# Mutating a helical minibinder against cytochrome c-552

How can a small helical protein grip a surface where greasy side chains lie among polar groups? It has to cover the nonpolar patches without leaving hydrogen-bonding groups buried and unpaired. That is the problem posed by cytochrome c-552 from Deinococci, approached here with a 72-residue minibinder. All structures and outcomes below come from computation, with no affinity measured.

The target sequence is: MRHKGWAYALAILGLGLSFAQTGQALYGQFCASCHQTNGQGLPKTFPPLAGHVQEILAQKDGRTYLMDVVLFGLQGAIQVKGQAYNGVMPAWGPQLKDDQIAAILNYLAQAFGNKPPKGFKPYTAAEVAKERAKKLTPDKVYALRKALKL

The starting binder is: DSEIEKDIEKAYKLSELEKKAEKFFKIAEKLKKLRKKITKTGDKKLAREYTDLAMKRQRLITAIAELAEQLQ

In silico complex, binder last:
């Protein structure tokens, strides 16, 4: 019995200690439980990222907003591709380093059929660090969302 | 003496790692069941519970990774 528990621990170690901390791997670890591996979310519960991230990034302040959602979370009623959502996206800033957040955001920009806008520059750890220092609340992030033309 | 103390500490860390791994898999099963119920019902309370458990699972992964590194 202790050997079976040790084997489970080794399996988790193999998954958790992979040094290939790509944006895709980080998405799978931190985001996919809600938004799903394919980015489709769950209808009326967890919004899709497929086809929506490109809509966000096309907006003037969308680059900053997307980073803020991951850093600080989001709550409040929103529309995503014509569907209403009124749940809570938790803040991931406390659990993820700046370079990890940048990697996730860069993955999202081109994953799930999303096309980054013309002139899109990759997120950097420095950019994330600067934004993290603002210490926004989820209701401030919601205000940013409502200002977008989505 | 010193070697025995290191062996005891290592055994402690392995036992803690095992406990956290068991908890991780139990939470993973709960998440699967909650996801099915949410898909069928759209229940917001279940979605909040799911989100809270997903966050707890991620904290467990971090703690497991830290323990594993200490055992290297």
């Amino acid at each position: 019995m202790r050997h079976k528990g040790w084997a489970y621990a080794l399996a988790i170690l193999g998954l958790g200690l992979s040094f290939a901390q790509t944006g895709q791997a980080l998405y799978g670890q931190f985001c996919a439980s809600c938004h799903q591996t394919n980015g489709q979310g769950l209808p009326k519960t967890f919004p899709p990222l497929a086809g929506h991230v490109q809509e966000i990034l096309a907006q003037k302040d969308g680059r900053t907003y997307l980073m803020d959602v991951v850093l600080f979370g989001l709550q409040g009623a929103i529309q995503v591709k014509g569907q209403a959502y009124n749940g809570v996206m938790p803040a991931w800033g406390p659990q993820l380093k700046d370079d990890q957040i940048a990697a996730i955001l860069n993955y999202l920009a081109q994953a799930f059929g999303n096309k980054p806008p013309k002139g899109f520059k990759p997120y950097t750890a420095a950019e994330v660090a600067k934004e993290r220092a603002k210490k926004l609340t989820p209701d401030k992030v919601y205000a940013l969302r409502k200002a977008l033309k989505l | 003496d010193s070697e025995i103390e290191k062996d005891i500490e290592k055994a402690y860390k392995l036992s803690e790692l095992e406990k956290k791994a068991e908890k991780f898999f139990k939470i993973a099963e709960k998440l699967k069941k909650l996801r099915k119920k949410i898909t069928k019902t759209g229940d917001k309370k279940l979605a909040r519970e799911y989100t809270d458990l997903a966050m707890k699972r991620q904290r467990l992964i971090t703690a497991i990774a830290e323990l594993a590194e200490q055992l290297q």

Every mutation is in the binder, and each design is built on, and compared with, the running best.

## L14->E and R57->Y

Which is predicted to bind more strongly, the running best or a design with L14->E and R57->Y? The running best. L14, in helix 1, rests against target W6, while R57, in helix 2, only grazes target S33. The variant has no reliable pose. A charge beside tryptophan may be the problem, but either mutation could be responsible.

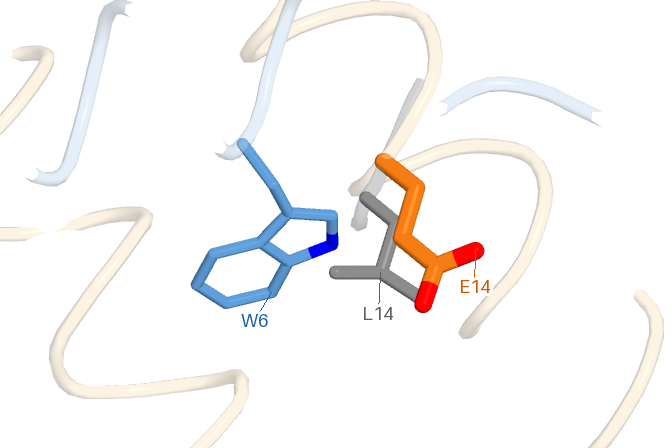
L14->E beside target W6, with the old side chain gray, the new one orange and target residues blue. Dashes in these pictures mark polar contacts in a single prediction; the text goes by what most predictions agree on, which may be fewer bonds.

## G42->L and Q72->Y

Does predicted binding go up, down or stay flat with G42->L and Q72->Y? Flat. G42, in the loop between the helices, brushes target T45, and the terminal Q72 has no lasting partner. The variant's placement is uncertain, so there is no sign that the extra bulk finds anything to hold.

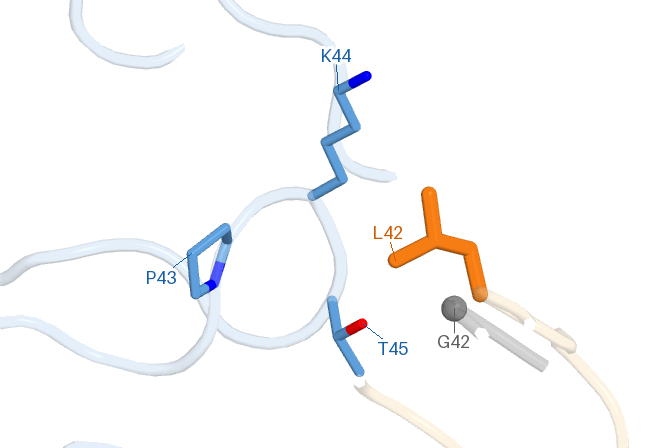
G42->L near target P43, K44 and T45.

## Y50->R

Is modelled binding better or worse with Y50->R? Worse, most likely. Y50, in helix 2, lies against target S33, C34 and F46 and hydrogen-bonds to the S33 backbone. With arginine, no dependable pose emerges. A flexible, charged chain is probably a poor substitute for a flat ring on this largely nonpolar patch.

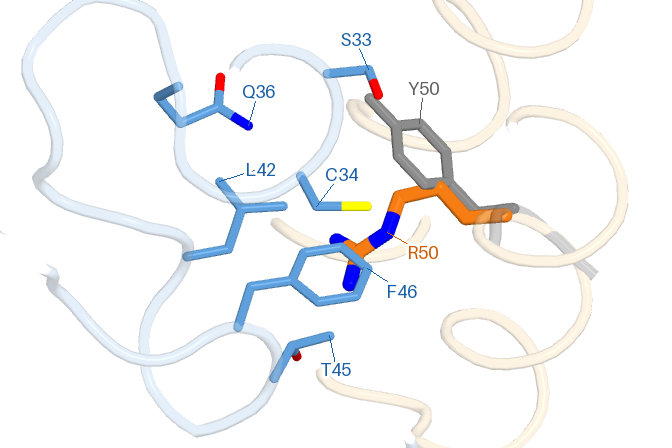
Y50->R laid onto the earlier pose, near target S33, C34 and F46.

## E18->Y

Is E18->Y bad news for predicted binding? No, neither good nor bad. E18, in helix 1, sits against target G5, which has no side chain to engage. The tyrosine variant cannot be placed with confidence, so any contacts of its ring remain unknown.

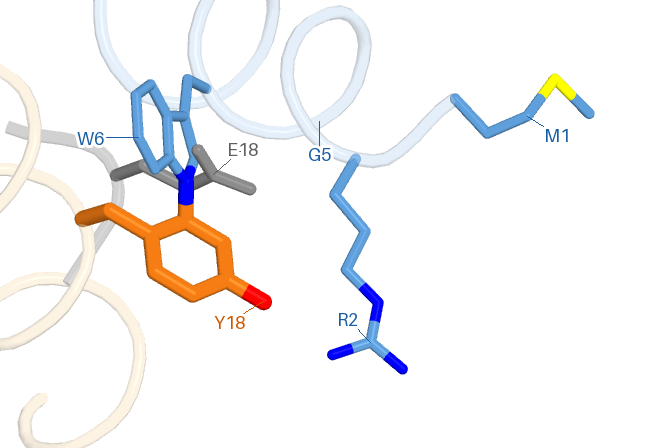
E18->Y near target M1, R2, G5 and W6.

## R35->N

Should R35->N be expected to gain binding? No, it is predicted to lose binding. R35, in helix 1, hydrogen-bonds to target Q36 and leans on target L42. The variant's pose is unresolved, but asparagine may simply be too small to cover this stretch of loop.

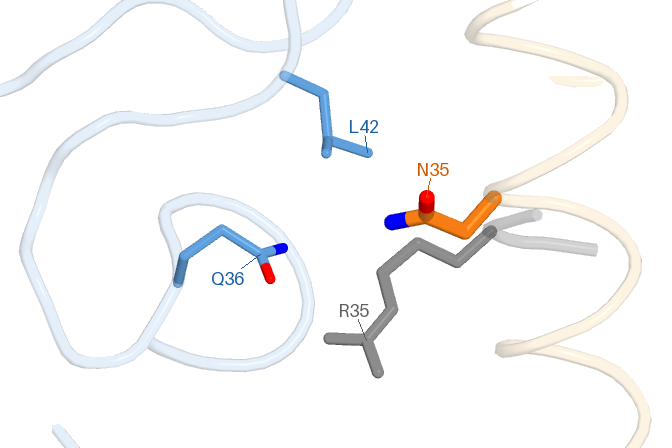
R35->N beside target Q36 and L42.

## F24->Y and Y50->K

Would F24->Y with Y50->K make the binder better or worse in the model? Worse. F24, in helix 1, touches target I12, and Y50 covers target S33, C34 and F46. No trustworthy pose results. Lysine is the likelier cause, since it repeats the exchange of a ring for a positive charge at 50, although neither mutation is isolated.

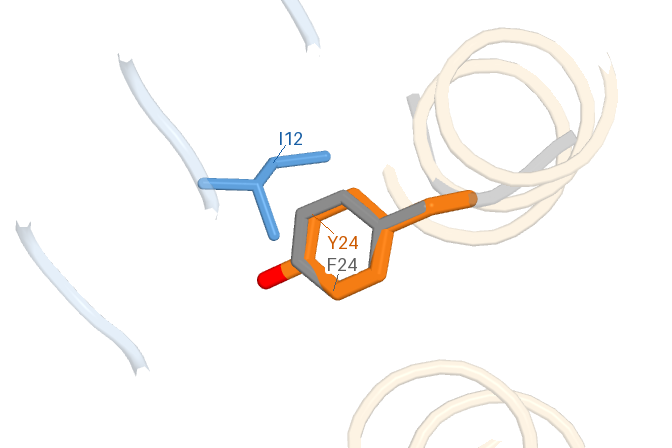
F24->Y laid onto the earlier pose, beside target I12.

## S15->K and R59->F

How does S15->K with R59->F rank against the running best in predicted binding? They look equivalent. Position 15, in helix 1, has no stable target contact as serine or lysine. In helix 2, F59 settles against target Q95, which arginine only skims, but the closer contact brings no evident gain.

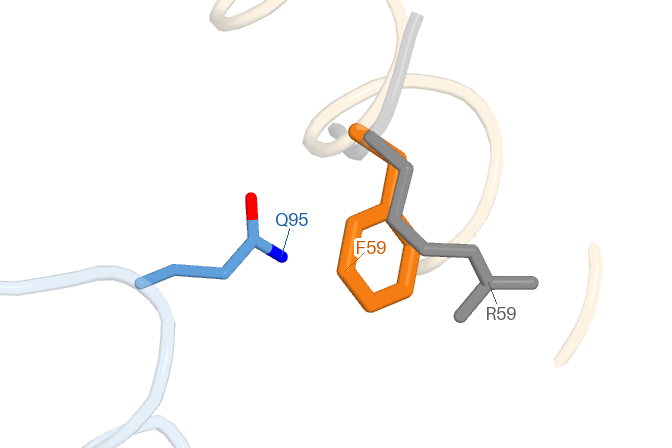
R59->F beside target Q95.

## Q72->G

Up, down or flat: what does Q72->G do to computed binding? Flat. The terminal glutamine holds nothing steadily, so removing its side chain plausibly costs little. The variant's own pose is uncertain.

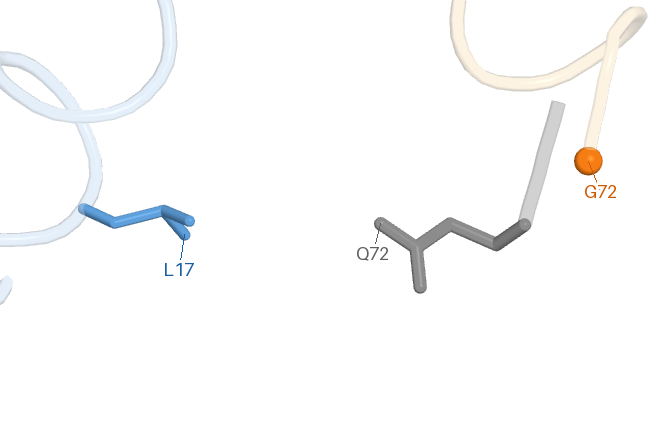
Q72->G near target L17.

## I38->L

Does predicted binding get worse or better with I38->L? Better, most likely, and this design becomes the running best. Position 38, late in helix 1, rests on target T45 both before and after, so the contacts do not explain the gain. Leucine branches farther from the backbone and generally favors helices more than isoleucine does, either of which might help.

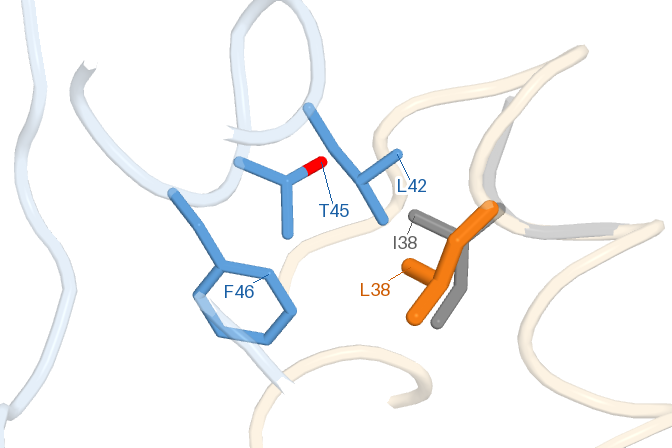
I38->L near target L42, T45 and F46.

## E18->F and Y50->F

Are E18->F and Y50->F bad news for modelled binding? No, the result is about even. F18 just reaches target W6, where E18 now has no steady partner. F50 still covers target S33, C34 and F46 but loses the hydrogen bond to the S33 backbone, while binder R35 gains one there. This suggests that the ring at 50 matters more than its hydroxyl, though R35 may be compensating.

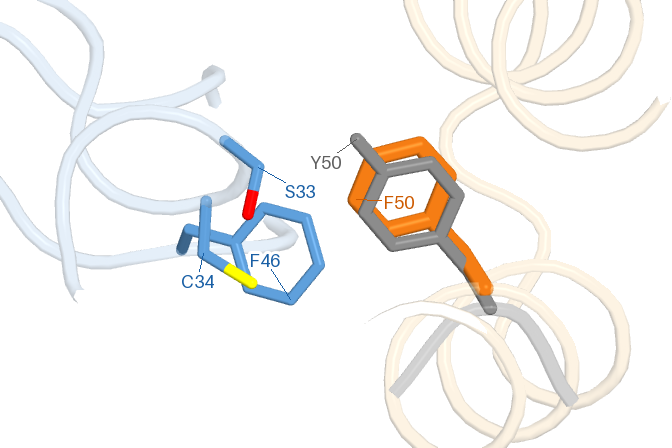
Y50->F against target S33, C34 and F46.

## A21->V and M55->Q

Do A21->V and M55->Q count as a predicted gain? No, they are neutral. In helix 1, A21 grazes target L10, whereas V21 nestles against target Y8. In helix 2, Q55 keeps methionine's contacts with target P90 and W92 and hydrogen-bonds to the backbone of target A91. Burying a polar group costs it its water partners, which may offset the new bond.

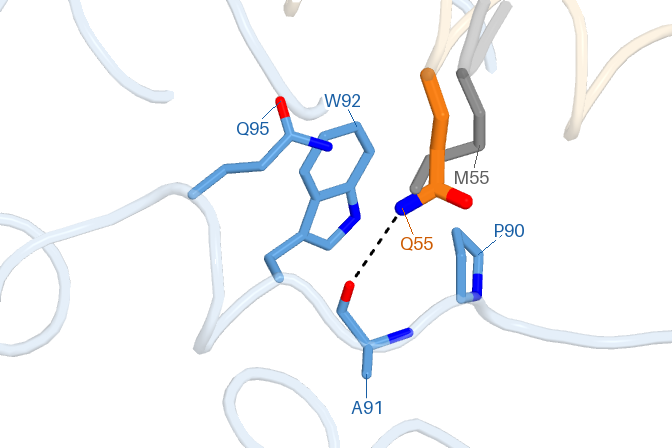
M55->Q near target P90, A91 and W92.

## E22->M and I61->V

Would E22->M with I61->V be expected to improve or weaken binding? Neither. Position 22, in helix 1, has no consistent target contact in either form. In helix 2, I61 leans on target L17, while the smaller V61 only brushes target I12. The isoleucine contact seems to contribute little.

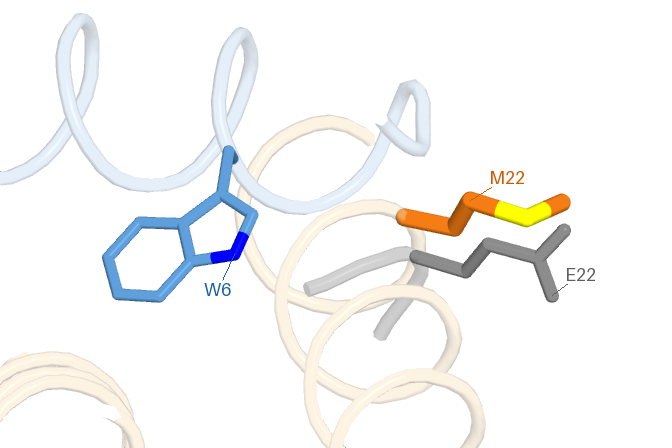
E22->M near target W6.

## R35->F and I61->Y

Which looks stronger in the model, the running best or a design with R35->F and I61->Y? The variant, which becomes the running best. F35 lies against target Q36, which R35 only grazes in the preceding design. Y61 leaves target L17 for target I12, L13 and Q29. Binder L38 also gains target L42 and F46, and binder T39 reaches L42. Broad rings plausibly fill out the interface, but the credit belongs to the pair.

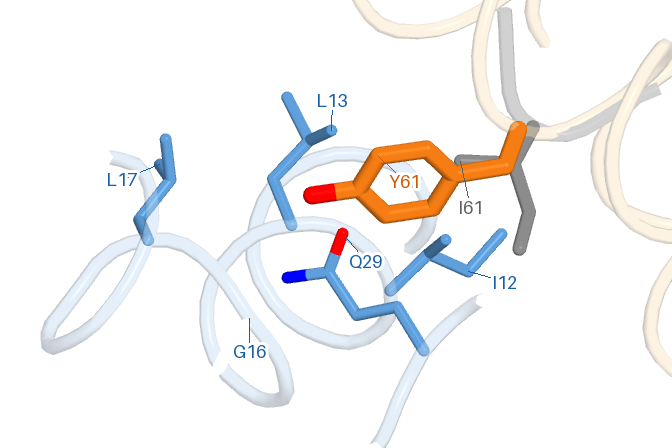
I61->Y among target I12, L13, L17 and Q29.

## F24->Y and M55->V

Is predicted binding up, down or flat with F24->Y and M55->V? Up by a large margin, and both mutations carry forward. Y24 keeps its contact with target I12 and adds a hydrogen bond to target Q29. The compact V55 covers target P90 and W92, as methionine does.

Elsewhere, binder Q58 gains a hydrogen bond to Q29 and binder Y61 reaches target F30. Binder T62 bonds to target Q95, while the backbone of binder R59 loses its bond there. The pair may seat the helices more snugly, though their shares cannot be separated. The result also strengthens the suspicion that lysine causes the loss when F24->Y comes with Y50->K.

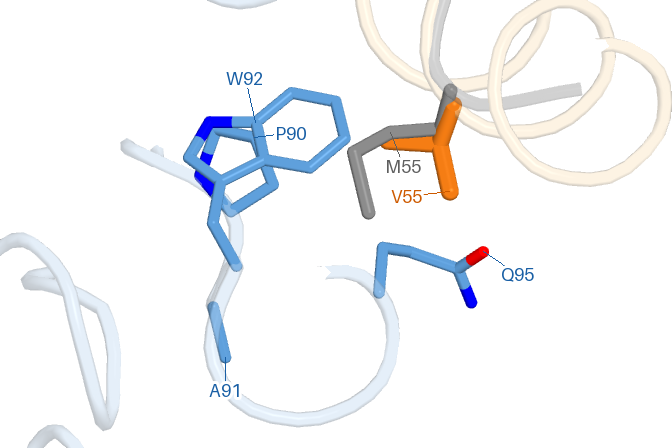
M55->V near target P90, A91, W92 and Q95.

## Q58->N and I64->M

Do Q58->N and I64->M make modelled binding worse or better? Better, most likely, giving a new running best. Both lie in helix 2. The shorter N58 keeps a hydrogen bond to target Q29 and contacts with target F30 and W92, but gives up packing on Q29 and the bond to its backbone. Binder R57 now bonds to that backbone. M64 trades target L13 for target I12 and F19.

Binder Y61 also reaches F19, and both it and binder Y24 leave I12. Binder L17 shifts from target G5 to L13. The gain may reflect this repacking around F19, with neither mutation tested alone.

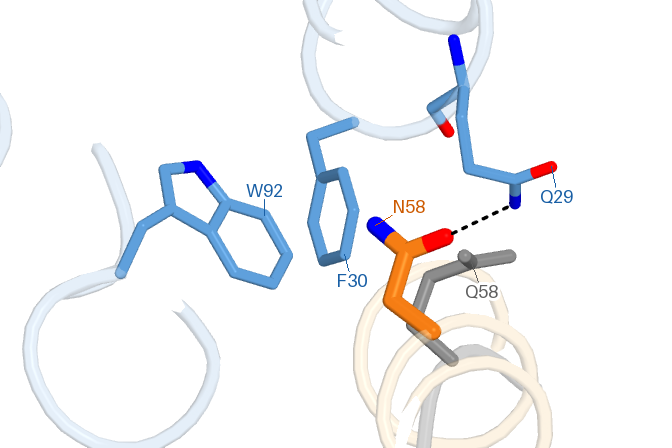
Q58->N beside target Q29, F30 and W92.

## K19->V

Is K19->V bad news for computed binding? No, nor is it good news. This helix 1 position makes no sustained target contact with either side chain, which probably explains why losing the charge matters so little.

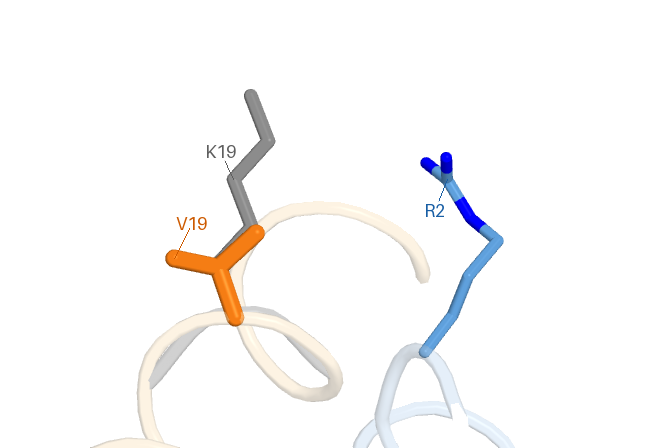
K19->V near target R2.

## R57->H and E69->Q

Is a gain in binding predicted for R57->H with E69->Q? No, a loss. R57 hydrogen-bonds to target S33 and the backbone of target Q29, whereas H57 merely brushes Q29. Late in helix 2, Q69 loses glutamate's faint contact with target K97. Binder T62 also loses its bond to the target Q95 backbone. Histidine's shorter reach is a plausible cause, though removing a negative charge near K97 could contribute.

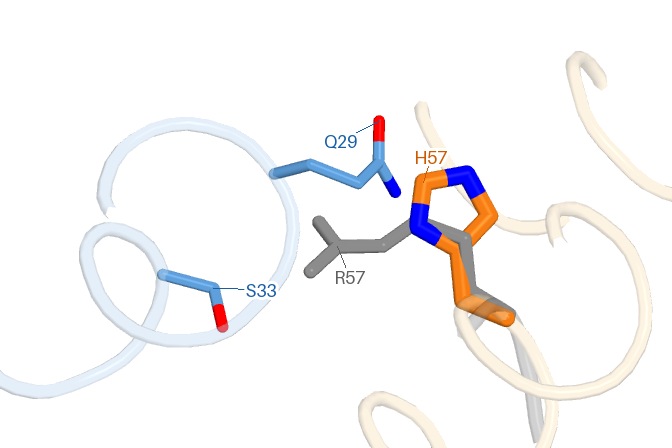
R57->H beside target Q29 and S33.

## T51->V and Y61->R

Would T51->V with Y61->R leave the binder better or worse in the model? Worse. In helix 2, V51 keeps threonine's contact with target P90 and adds target F46. Y61 spans target F19, Q29 and F30 and hydrogen-bonds to the backbone of target A20. R61 holds only Q29, bonding to its backbone.

Binder Y24 and R57 both lose their bonds to Q29, and binder L17 leaves target L13, although the binder R59 backbone regains target Q95. Losing the ring between two phenylalanines seems the likelier cause, but the mutations are not separated.

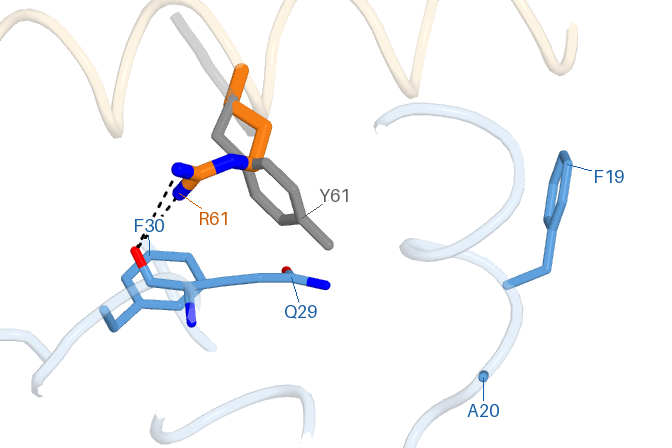
Y61->R among target F19, A20, Q29 and F30.

## K44->Y and A54->R

Which has the stronger predicted binding, the running best or a design with K44->Y and A54->R? The running best, by a wide margin. In helix 2, K44 lightly touches target N86 and A54 lightly touches target W92. The variant yields no credible pose. Position 54 lies amid the binder's contacting residues, so arginine may not fit there, though the tyrosine cannot be ruled out.

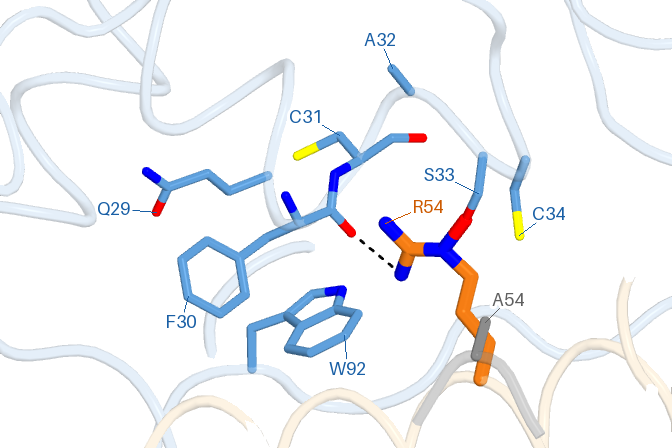
A54->R near target Q29, F30, S33, C34 and W92.

## The resulting binder

The overall best carries F24->Y, R35->F, I38->L, M55->V, Q58->N, I61->Y and I64->M. It is predicted to bind far better than the starting design, and its modelled interface is confident.

Its sequence is: DSEIEKDIEKAYKLSELEKKAEKYFKIAEKLKKLFKKLTKTGDKKLAREYTDLAVKRNRLYTAMAELAEQLQ

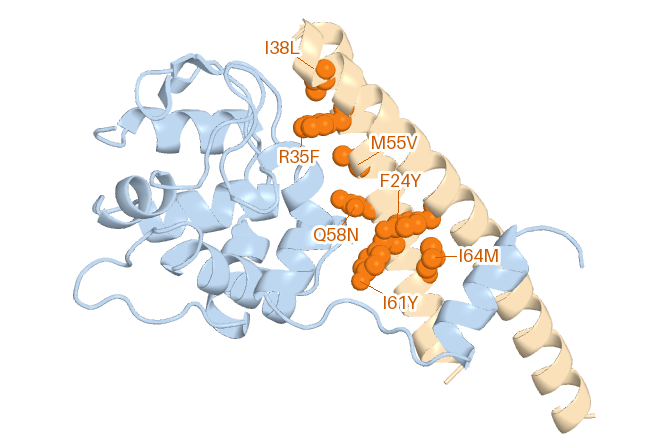
The whole final complex, with the target pale blue, the binder pale orange and side chains that differ from the start as orange spheres.

## What does this target want from a binder?

The predictions favor nonpolar packing around a cluster of hydrogen bonds, carried mostly by helix 2. They favor an aromatic ring at binder position 50 over target S33, C34 and F46, and tyrosine at 61 against target F19 and F30. Binder V55 covers target P90 and W92, and M64 meets target I12 and F19. From helix 1, L38 fits against target L42, T45 and F46, with F35 on target Q36.

The main polar partner is target Q29, hydrogen-bonded by binder Y24, R57 and N58, while binder T62 bonds to the target Q95 backbone. Most of these preferences rest on paired mutations, and leucine at 38 is the only isolated gain.

The predictions disfavor a positive charge in place of the ring at 50 and a small polar residue at 35. Less certainly, they disfavor arginine at 54 or 61, histidine or tyrosine at 57, and glutamate at 14. Mutations at positions without steady contacts, such as 15, 19, 22 and 72, bring no predicted benefit.